Mutating a nanobody against a PAAR motif protein

The target is a PAAR motif family protein from Pseudoalteromonas: MPAISVDGAITDVHAGFAPGTISASGPKFTVGGVPVLRVGDSVSDHVYIPDPKVKHSGMVVAAGASSFTIGGKAVARLGDPTNCGAKIAIGVGSFTVGG

The starting nanobody, numbered sequentially like the target, is: QVQLQESGGGLVQAGGSLRLSCAASGRTFSTFAMGWFRKAPGKEREFVAAIDLIDGTTYYADSVKGRFAFSRDNAKNTVYLQMNSLKPEDTAVYYCVAYALVRGPSGRFEPENYWGQGTQVTVSS

Predicted starting complex, target first:
Amino acid sequence: MPAISVDGAITDVHAGFAPGTISASGPKFTVGGVPVLRVGDSVSDHVYIPDPKVKHSGMVVAAGASSFTIGGKAVARLGDPTNCGAKIAIGVGSFTVGG
Amino acid sequence: QVQLQESGGGLVQAGGSLRLSCAASGRTFSTFAMGWFRKAPGKEREFVAAIDLIDGTTYYADSVKGRFAFSRDNAKNTVYLQMNSLKPEDTAVYYCVAYALVRGPSGRFEPENYWGQGTQVTVSS
Repeated sequence: MPAISVDGAITDVHAGFAPGTISASGPKFTVGGVPVLRVGDSVSDHVYIPDPKVKHSGMVVAAGASSFTIGGKAVARLGDPTNCGAKIAIGVGSFTVGG
Repeated sequence: QVQLQESGGGLVQAGGSLRLSCAASGRTFSTFAMGWFRKAPGKEREFVAAIDLIDGTTYYADSVKGRFAFSRDNAKNTVYLQMNSLKPEDTAVYYCVAYALVRGPSGRFEPENYWGQGTQVTVSS
């Protein structure tokens, strides 16, 4: 079961794009005092390393744990996808969520 | 916070080979990629190659594909650019770059790039 992810997590490098940073936007459910991430949470602008004029903008968490929703949105975990082809690269190892 | 030292440049005949080295020191644990750029007189700085330090994927400019090979030695915090079949057009100062995420004032990760001083490569015809 993947570890839950929280505000300030980063993505991997994906198809040559630098990591993005993910911001929590929803209700105040926290792990370790930090709000959890959910489907639809924003990924910061991040550039294509070979040509920084090319960037991903307006990207979001695309999927999460179907078994755990907050405010109608699935919570996000380590390895869950963004709509730019990234995976979330950080989670809280002490708190895992199936599904 | 990351210091980069390039070496391995020099004068070489067309068709020859050189291997550039870039040794990283300082706070290198937050670096996710490294790359090489080059600057020739009268030209804009151009991308040459990059390596994803997490999964090892390499990227090359079209002008160097098949001739240049990027590699790394994690034990020494060093990356290399093997340059084969060199052409006069490859003459430039080659710069190493480290791509890092550092915590900014808000406590969030922010991108930060670190550049070396450059090493001259001269390819004579």

Every structure and binding outcome here is a computational prediction, not a measurement.

Is F32L+R108H a gain or a loss for binding? A large predicted loss. In the starting design, the binder's Phe32 in CDR1 rests against the target's Val13, Ala18 and Pro19, while Arg108 in CDR3 forms a salt bridge with Asp7 and a hydrogen bond to Ser23. The mutant finds no reliable placement. Losing either the flat ring or the long, charged side chain could be responsible.

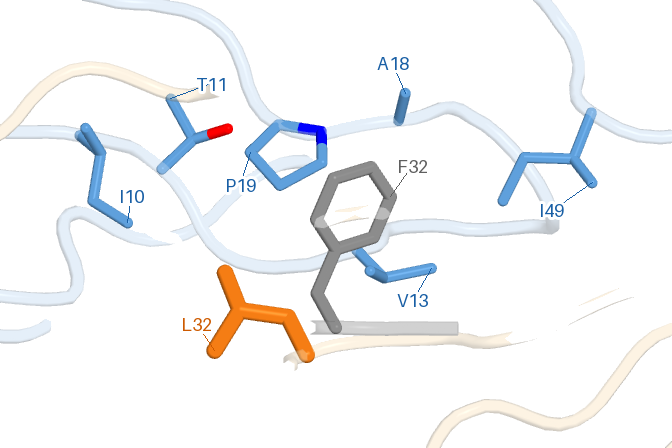
F32L, with the old side chain in gray, the new one in orange, and target residues including Val13, Ala18 and Pro19 in blue. Each close-up shows one of several predicted models, with close polar atoms joined by dashes; some don't hold up in repeat predictions, and the text doesn't count them.

Is F32V+Y59F going to bind the target worse? Yes, much worse, the prediction says. The binder's Tyr59 in CDR2 lies against the target's Ala15, Gly16 and Pro50 and hydrogen-bonds to the Gly16 backbone. Phenylalanine lacks its hydroxyl, and valine shortens the reach of position 32. No dependable complex emerges to separate their effects.

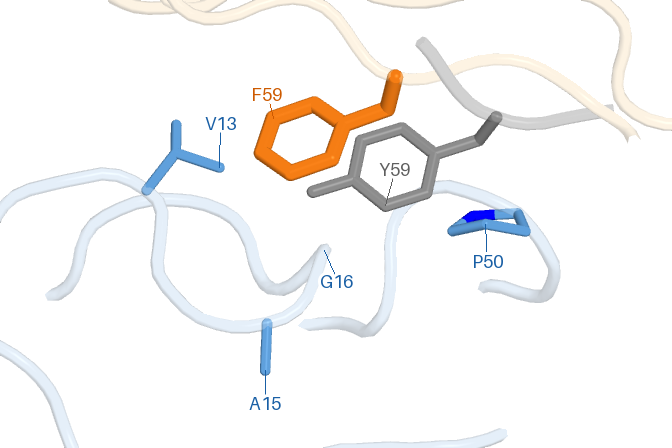
Y59F near the target's Val13, Ala15, Gly16 and Pro50.

What does D52H+L101R do to affinity? It sharply reduces predicted affinity. The binder's Asp52 in CDR2 touches the target's Val13, and Leu101 in CDR3 sits against Ile10 and Pro19. The mutant's position is uncertain, but a charged arginine seems ill suited to that oily patch, and histidine may crowd Val13.

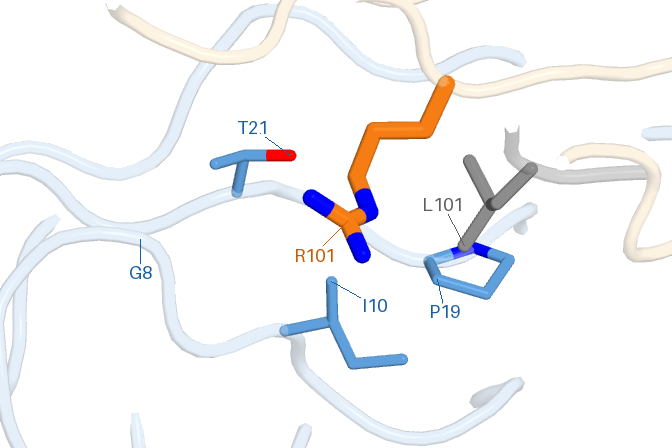
L101R near the target's Gly8, Ile10, Pro19 and Thr21.

Would ordering L101R+R108T give us a better binder? No, a far worse one is expected, again with no settled binding mode. Besides placing a charge by the target's Ile10, this pair installs a short, neutral threonine that cannot recreate the salt bridge to Asp7.

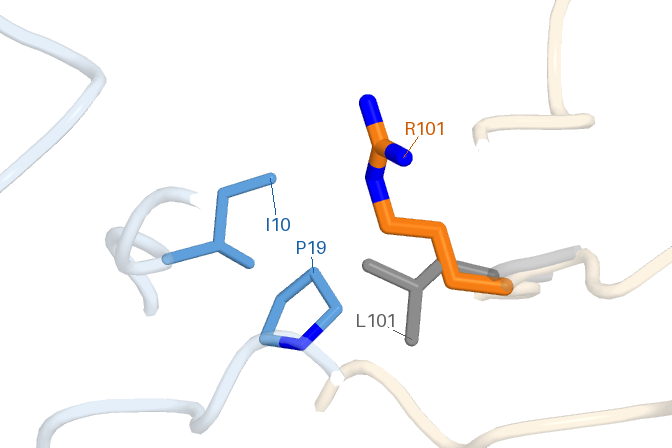
L101R laid onto the earlier design's pose, beside the target's Ile10 and Pro19.

How would binding shift with A33L? It would probably weaken greatly. The binder's Ala33 in CDR1 only grazes the target's Ile49, and leucine alone is enough to leave the docking unresolved. Perhaps there is too little room here, or the extra bulk disturbs the nanobody's own loops.

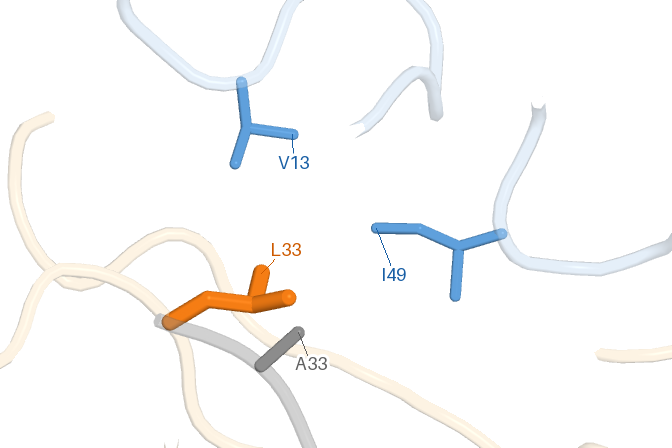
A33L near the target's Val13 and Ile49.

Does Y59Q+Y99N count as a gain or a loss? Seemingly a heavy loss, with no convincing complex predicted. The binder's Tyr99 in CDR3 leans on the target's Ile49, next door to the Pro50 that Tyr59 covers. Both rings become smaller polar amides, which plausibly cover this nonpolar stretch poorly.

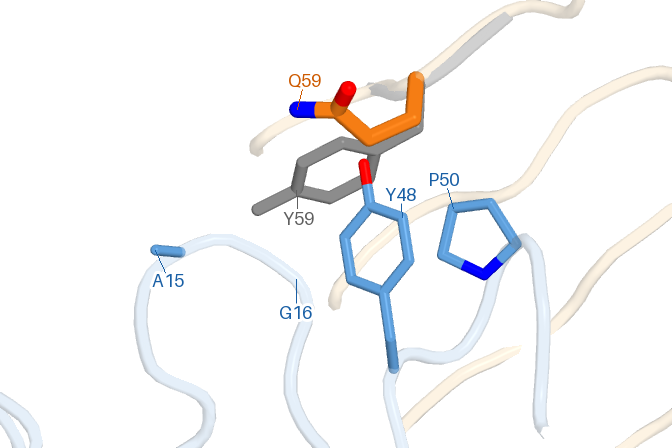
Y59Q laid onto the earlier design's pose, near the target's Ala15, Gly16, Tyr48 and Pro50.

Will L101Y+F109L bind worse? Yes, it is modelled as worse. The binder's Tyr101 keeps the target's Ile10 but loses Pro19. In CDR3, Leu109 preserves both the Ile10 contact and the backbone hydrogen bond to Thr21 that Phe109 had, and Arg108 adds a hydrogen bond to the target's Ile22 backbone. These modest changes do not clearly explain the drop.

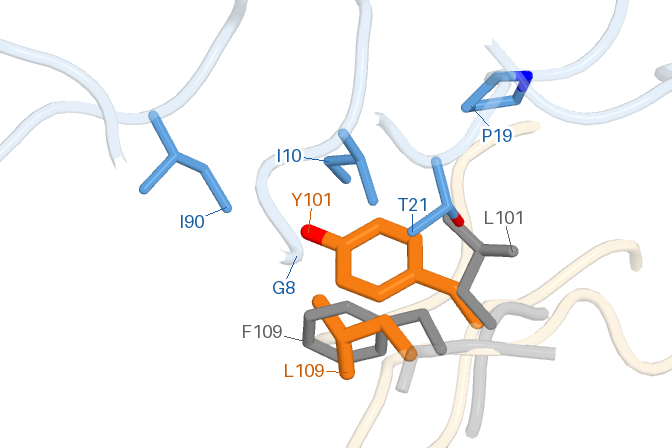
L101Y+F109L among the target's Gly8, Ile10, Pro19, Thr21 and Ile90.

What happens to affinity with Y99F+R108T? Computed affinity falls steeply, and the nanobody has no trustworthy position. Phenylalanine retains a ring that could meet the target's Ile49, so suspicion falls on losing the binder's Arg108 and its links to Asp7 and Ser23. The missing tyrosine hydroxyl could matter too.

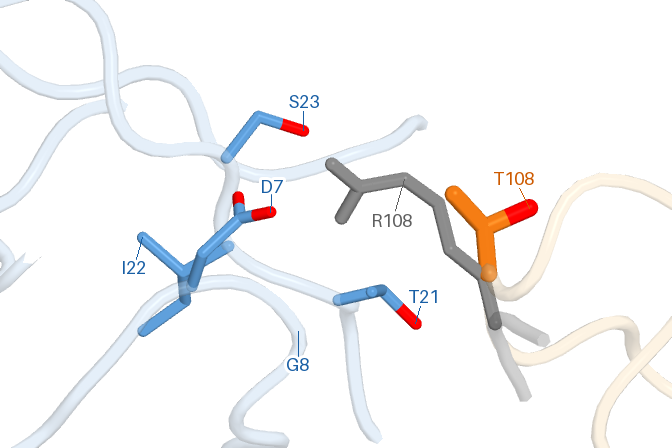
R108T near the target's Asp7, Gly8 and Ser23.

Would F32I+A33R buy us a better binder? No, the prediction is far worse and offers no firm arrangement. The binder trades the ring against the target's Val13, Ala18 and Pro19 for a branched chain, and puts a large, charged residue beside Ile49. As with Leu33, crowding is a possible cause.

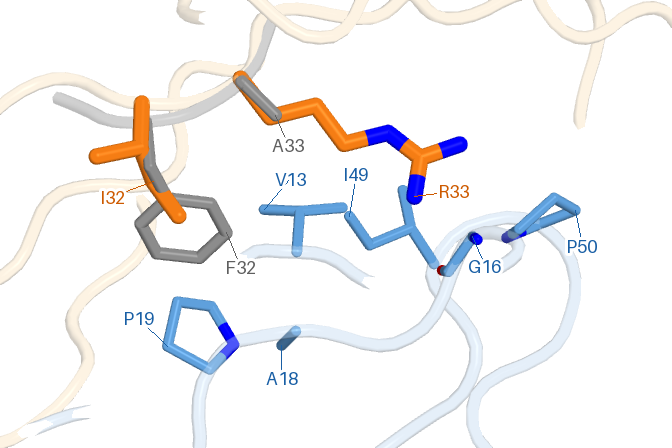
F32I+A33R laid onto the earlier design's pose, near the target's Val13, Ala18, Pro19 and Ile49.

How would binding respond to F32Y+Y99L? It would likely weaken. The binder's Tyr32 still meets the target's Val13, Ala18 and Pro19, Leu99 still meets Ile49, and Arg108 now also presses against Ser23. With the old partners retained, the contacts alone do not account for the decline.

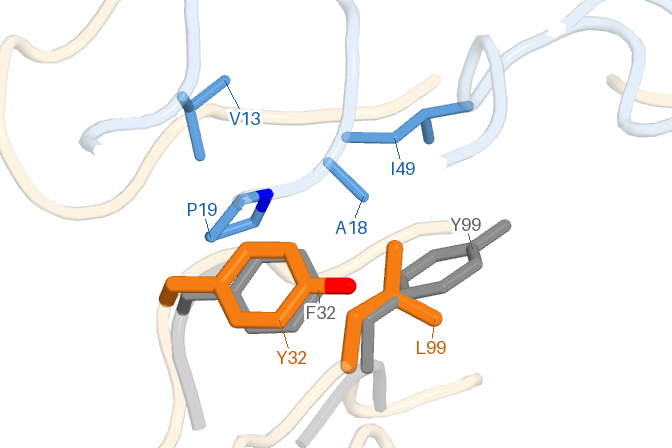
F32Y+Y99L beside the target's Val13, Ala18, Pro19 and Ile49.

Is F32Y by itself a gain or a loss? A predicted gain, and this mutant becomes the current lead. The binder's ring keeps the same target partners, Val13, Ala18 and Pro19, so no new contact explains the hydroxyl's benefit. The result does pin the previous decline on Y99L, suggesting that leucine covers Ile49 less well than tyrosine.

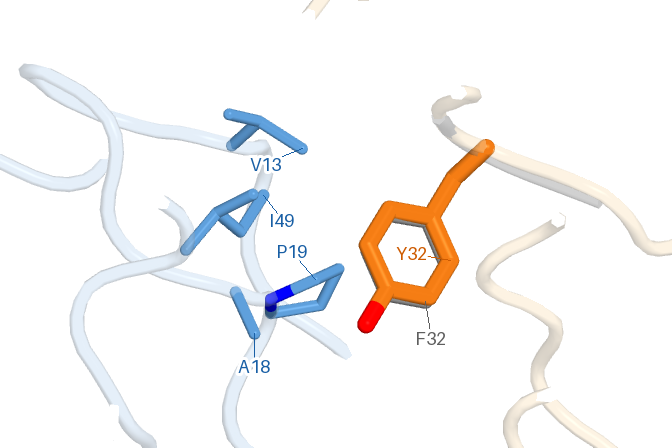
F32Y beside the target's Val13, Ala18, Pro19 and Ile49.

Does adding L101V+E110K make the current lead bind worse? No, better in the model, so both mutations are carried forward. The binder's Val101 holds the target's Ile10 but releases Pro19. In CDR3, Lys110 brushes Ile10 and Thr21, where glutamate had no lasting contact. Arg108 now touches the target's Gly8, while Phe109 gains a backbone-to-backbone hydrogen bond with Gly8 and reaches Ile90. The binder's Asp52 loses Val13, and Tyr59 loses Ala15. CDR3 may be seating more snugly, though neither mutation can be credited alone.

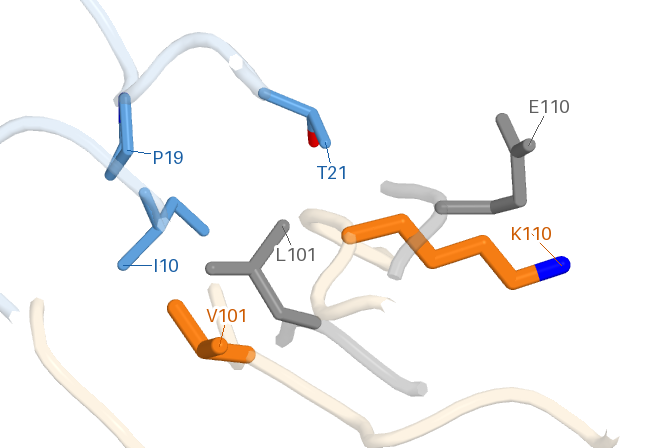
L101V+E110K near the target's Ile10, Pro19 and Thr21.

What does F109E do to affinity? It cuts predicted affinity drastically, leaving no credible complex. In the current lead, Phe109 lies against the target's Ile10 and Ile90, with backbone hydrogen bonds to Gly8 and Thr21. Glutamate has the same backbone, so the likely trouble is exchanging a hydrophobic ring for a charge beside those isoleucines.

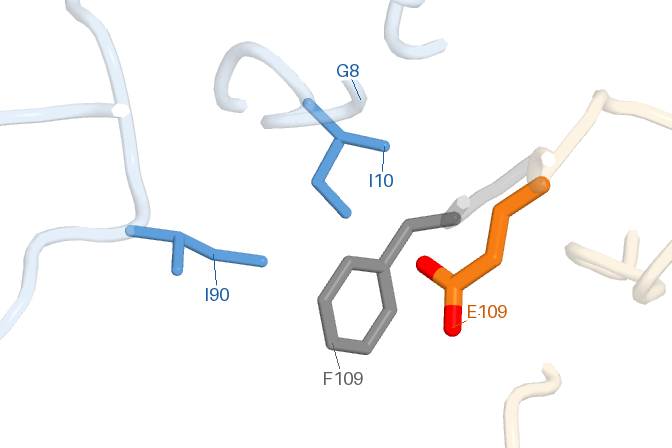
F109E near the target's Gly8, Ile10 and Ile90.

Would ordering S30I+G104L get us a better binder? Yes, a better one is expected, and it becomes the current lead. Neither the binder's position 30 in CDR1 nor 104 in CDR3 touches the target consistently, before or after. However, its Phe29 now reaches the target's Ile90 and its Pro111 reaches Pro19, while Tyr59 loses the hydrogen bond to Gly16. The benefit may come indirectly, through loop shape.

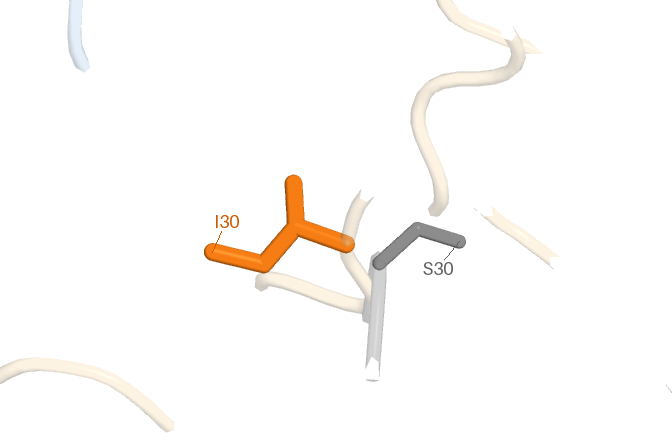
S30I, with no target residue close enough to be drawn.

Which way would binding move with Y32Q+F109I? It would probably weaken a great deal. The binder's Gln32 keeps only the target's Val13, losing Ala18 and Pro19. Ile109 keeps Ile10 but loses Ile90 and both backbone hydrogen bonds, and Arg108 lets go of Gly8 and Ser23. Asp52 regains Val13 and Tyr59 its bond to Gly16, apparently too little to offset losing both rings.

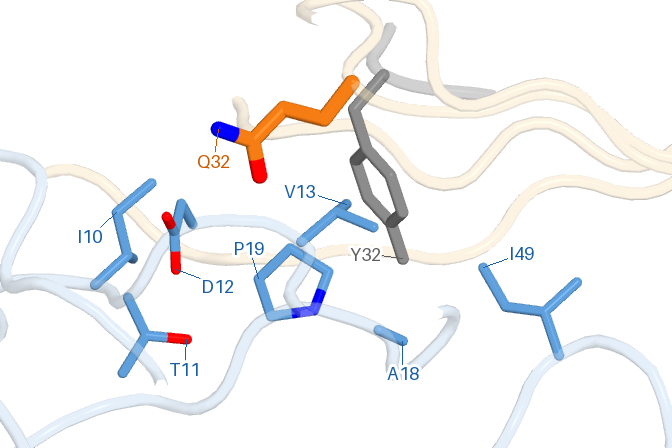
Y32Q near target residues including Val13, Ala18 and Pro19.

Is Y59L+F109Y a gain or a loss? A large loss, by prediction. The binder's Leu59 still touches the target's Pro50, and Tyr109 keeps Ile10, Ile90 and both backbone hydrogen bonds. The contacts leave this result unexplained. Leucine may cover Pro50 less well, or the added hydroxyl may sit awkwardly near the isoleucines.

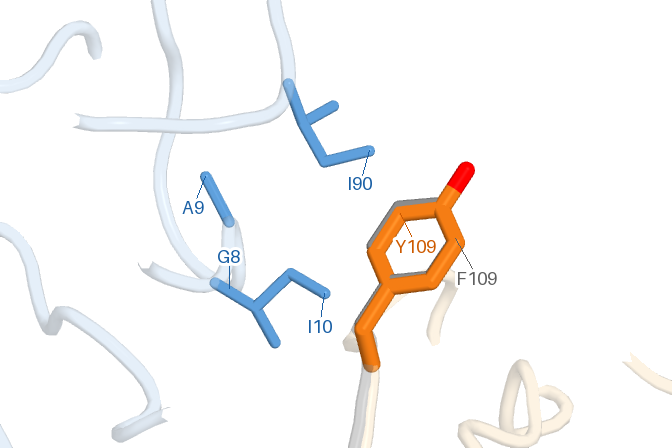
F109Y near the target's Gly8, Ala9, Ile10 and Ile90.

The best design overall carries S30I+F32Y+L101V+G104L+E110K and is predicted to bind far better than the start, with a confidently modelled interface: QVQLQESGGGLVQAGGSLRLSCAASGRTFITYAMGWFRKAPGKEREFVAAIDLIDGTTYYADSVKGRFAFSRDNAKNTVYLQMNSLKPEDTAVYYCVAYAVVRLPSGRFKPENYWGQGTQVTVSS

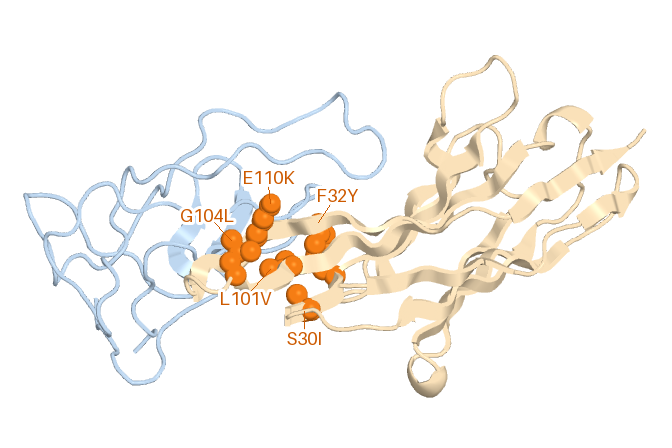
The final complex, with the target pale blue, the binder pale orange and side chains that differ from the start as orange spheres.

The predictions favor a binder that covers this target's nonpolar loop residues, largely with rings. Tyrosine suits binder position 32, against the target's Val13, Ala18 and Pro19, and position 99, against Ile49. The binder's Tyr59 and framework Phe47 cover Pro50, and Phe29 and Pro111 add contacts with Ile90 and Pro19. In CDR3, the predictions favor a compact hydrophobic residue at 101 against Ile10, phenylalanine at 109 against Ile10 and Ile90 with its backbone bonded to Gly8 and Thr21, and arginine at 108 for Asp7 and Ser23. Ile30, Leu104 and Lys110 are worth keeping, though each arrived as half of a pair.

The clearest things the predictions disfavor are leucine at binder position 33 or 99 and a negative charge at 109. Nonaromatic residues at 32, arginine at 33 or 101, and replacements for Tyr59 or Arg108 also look risky, though that evidence comes only from double mutants.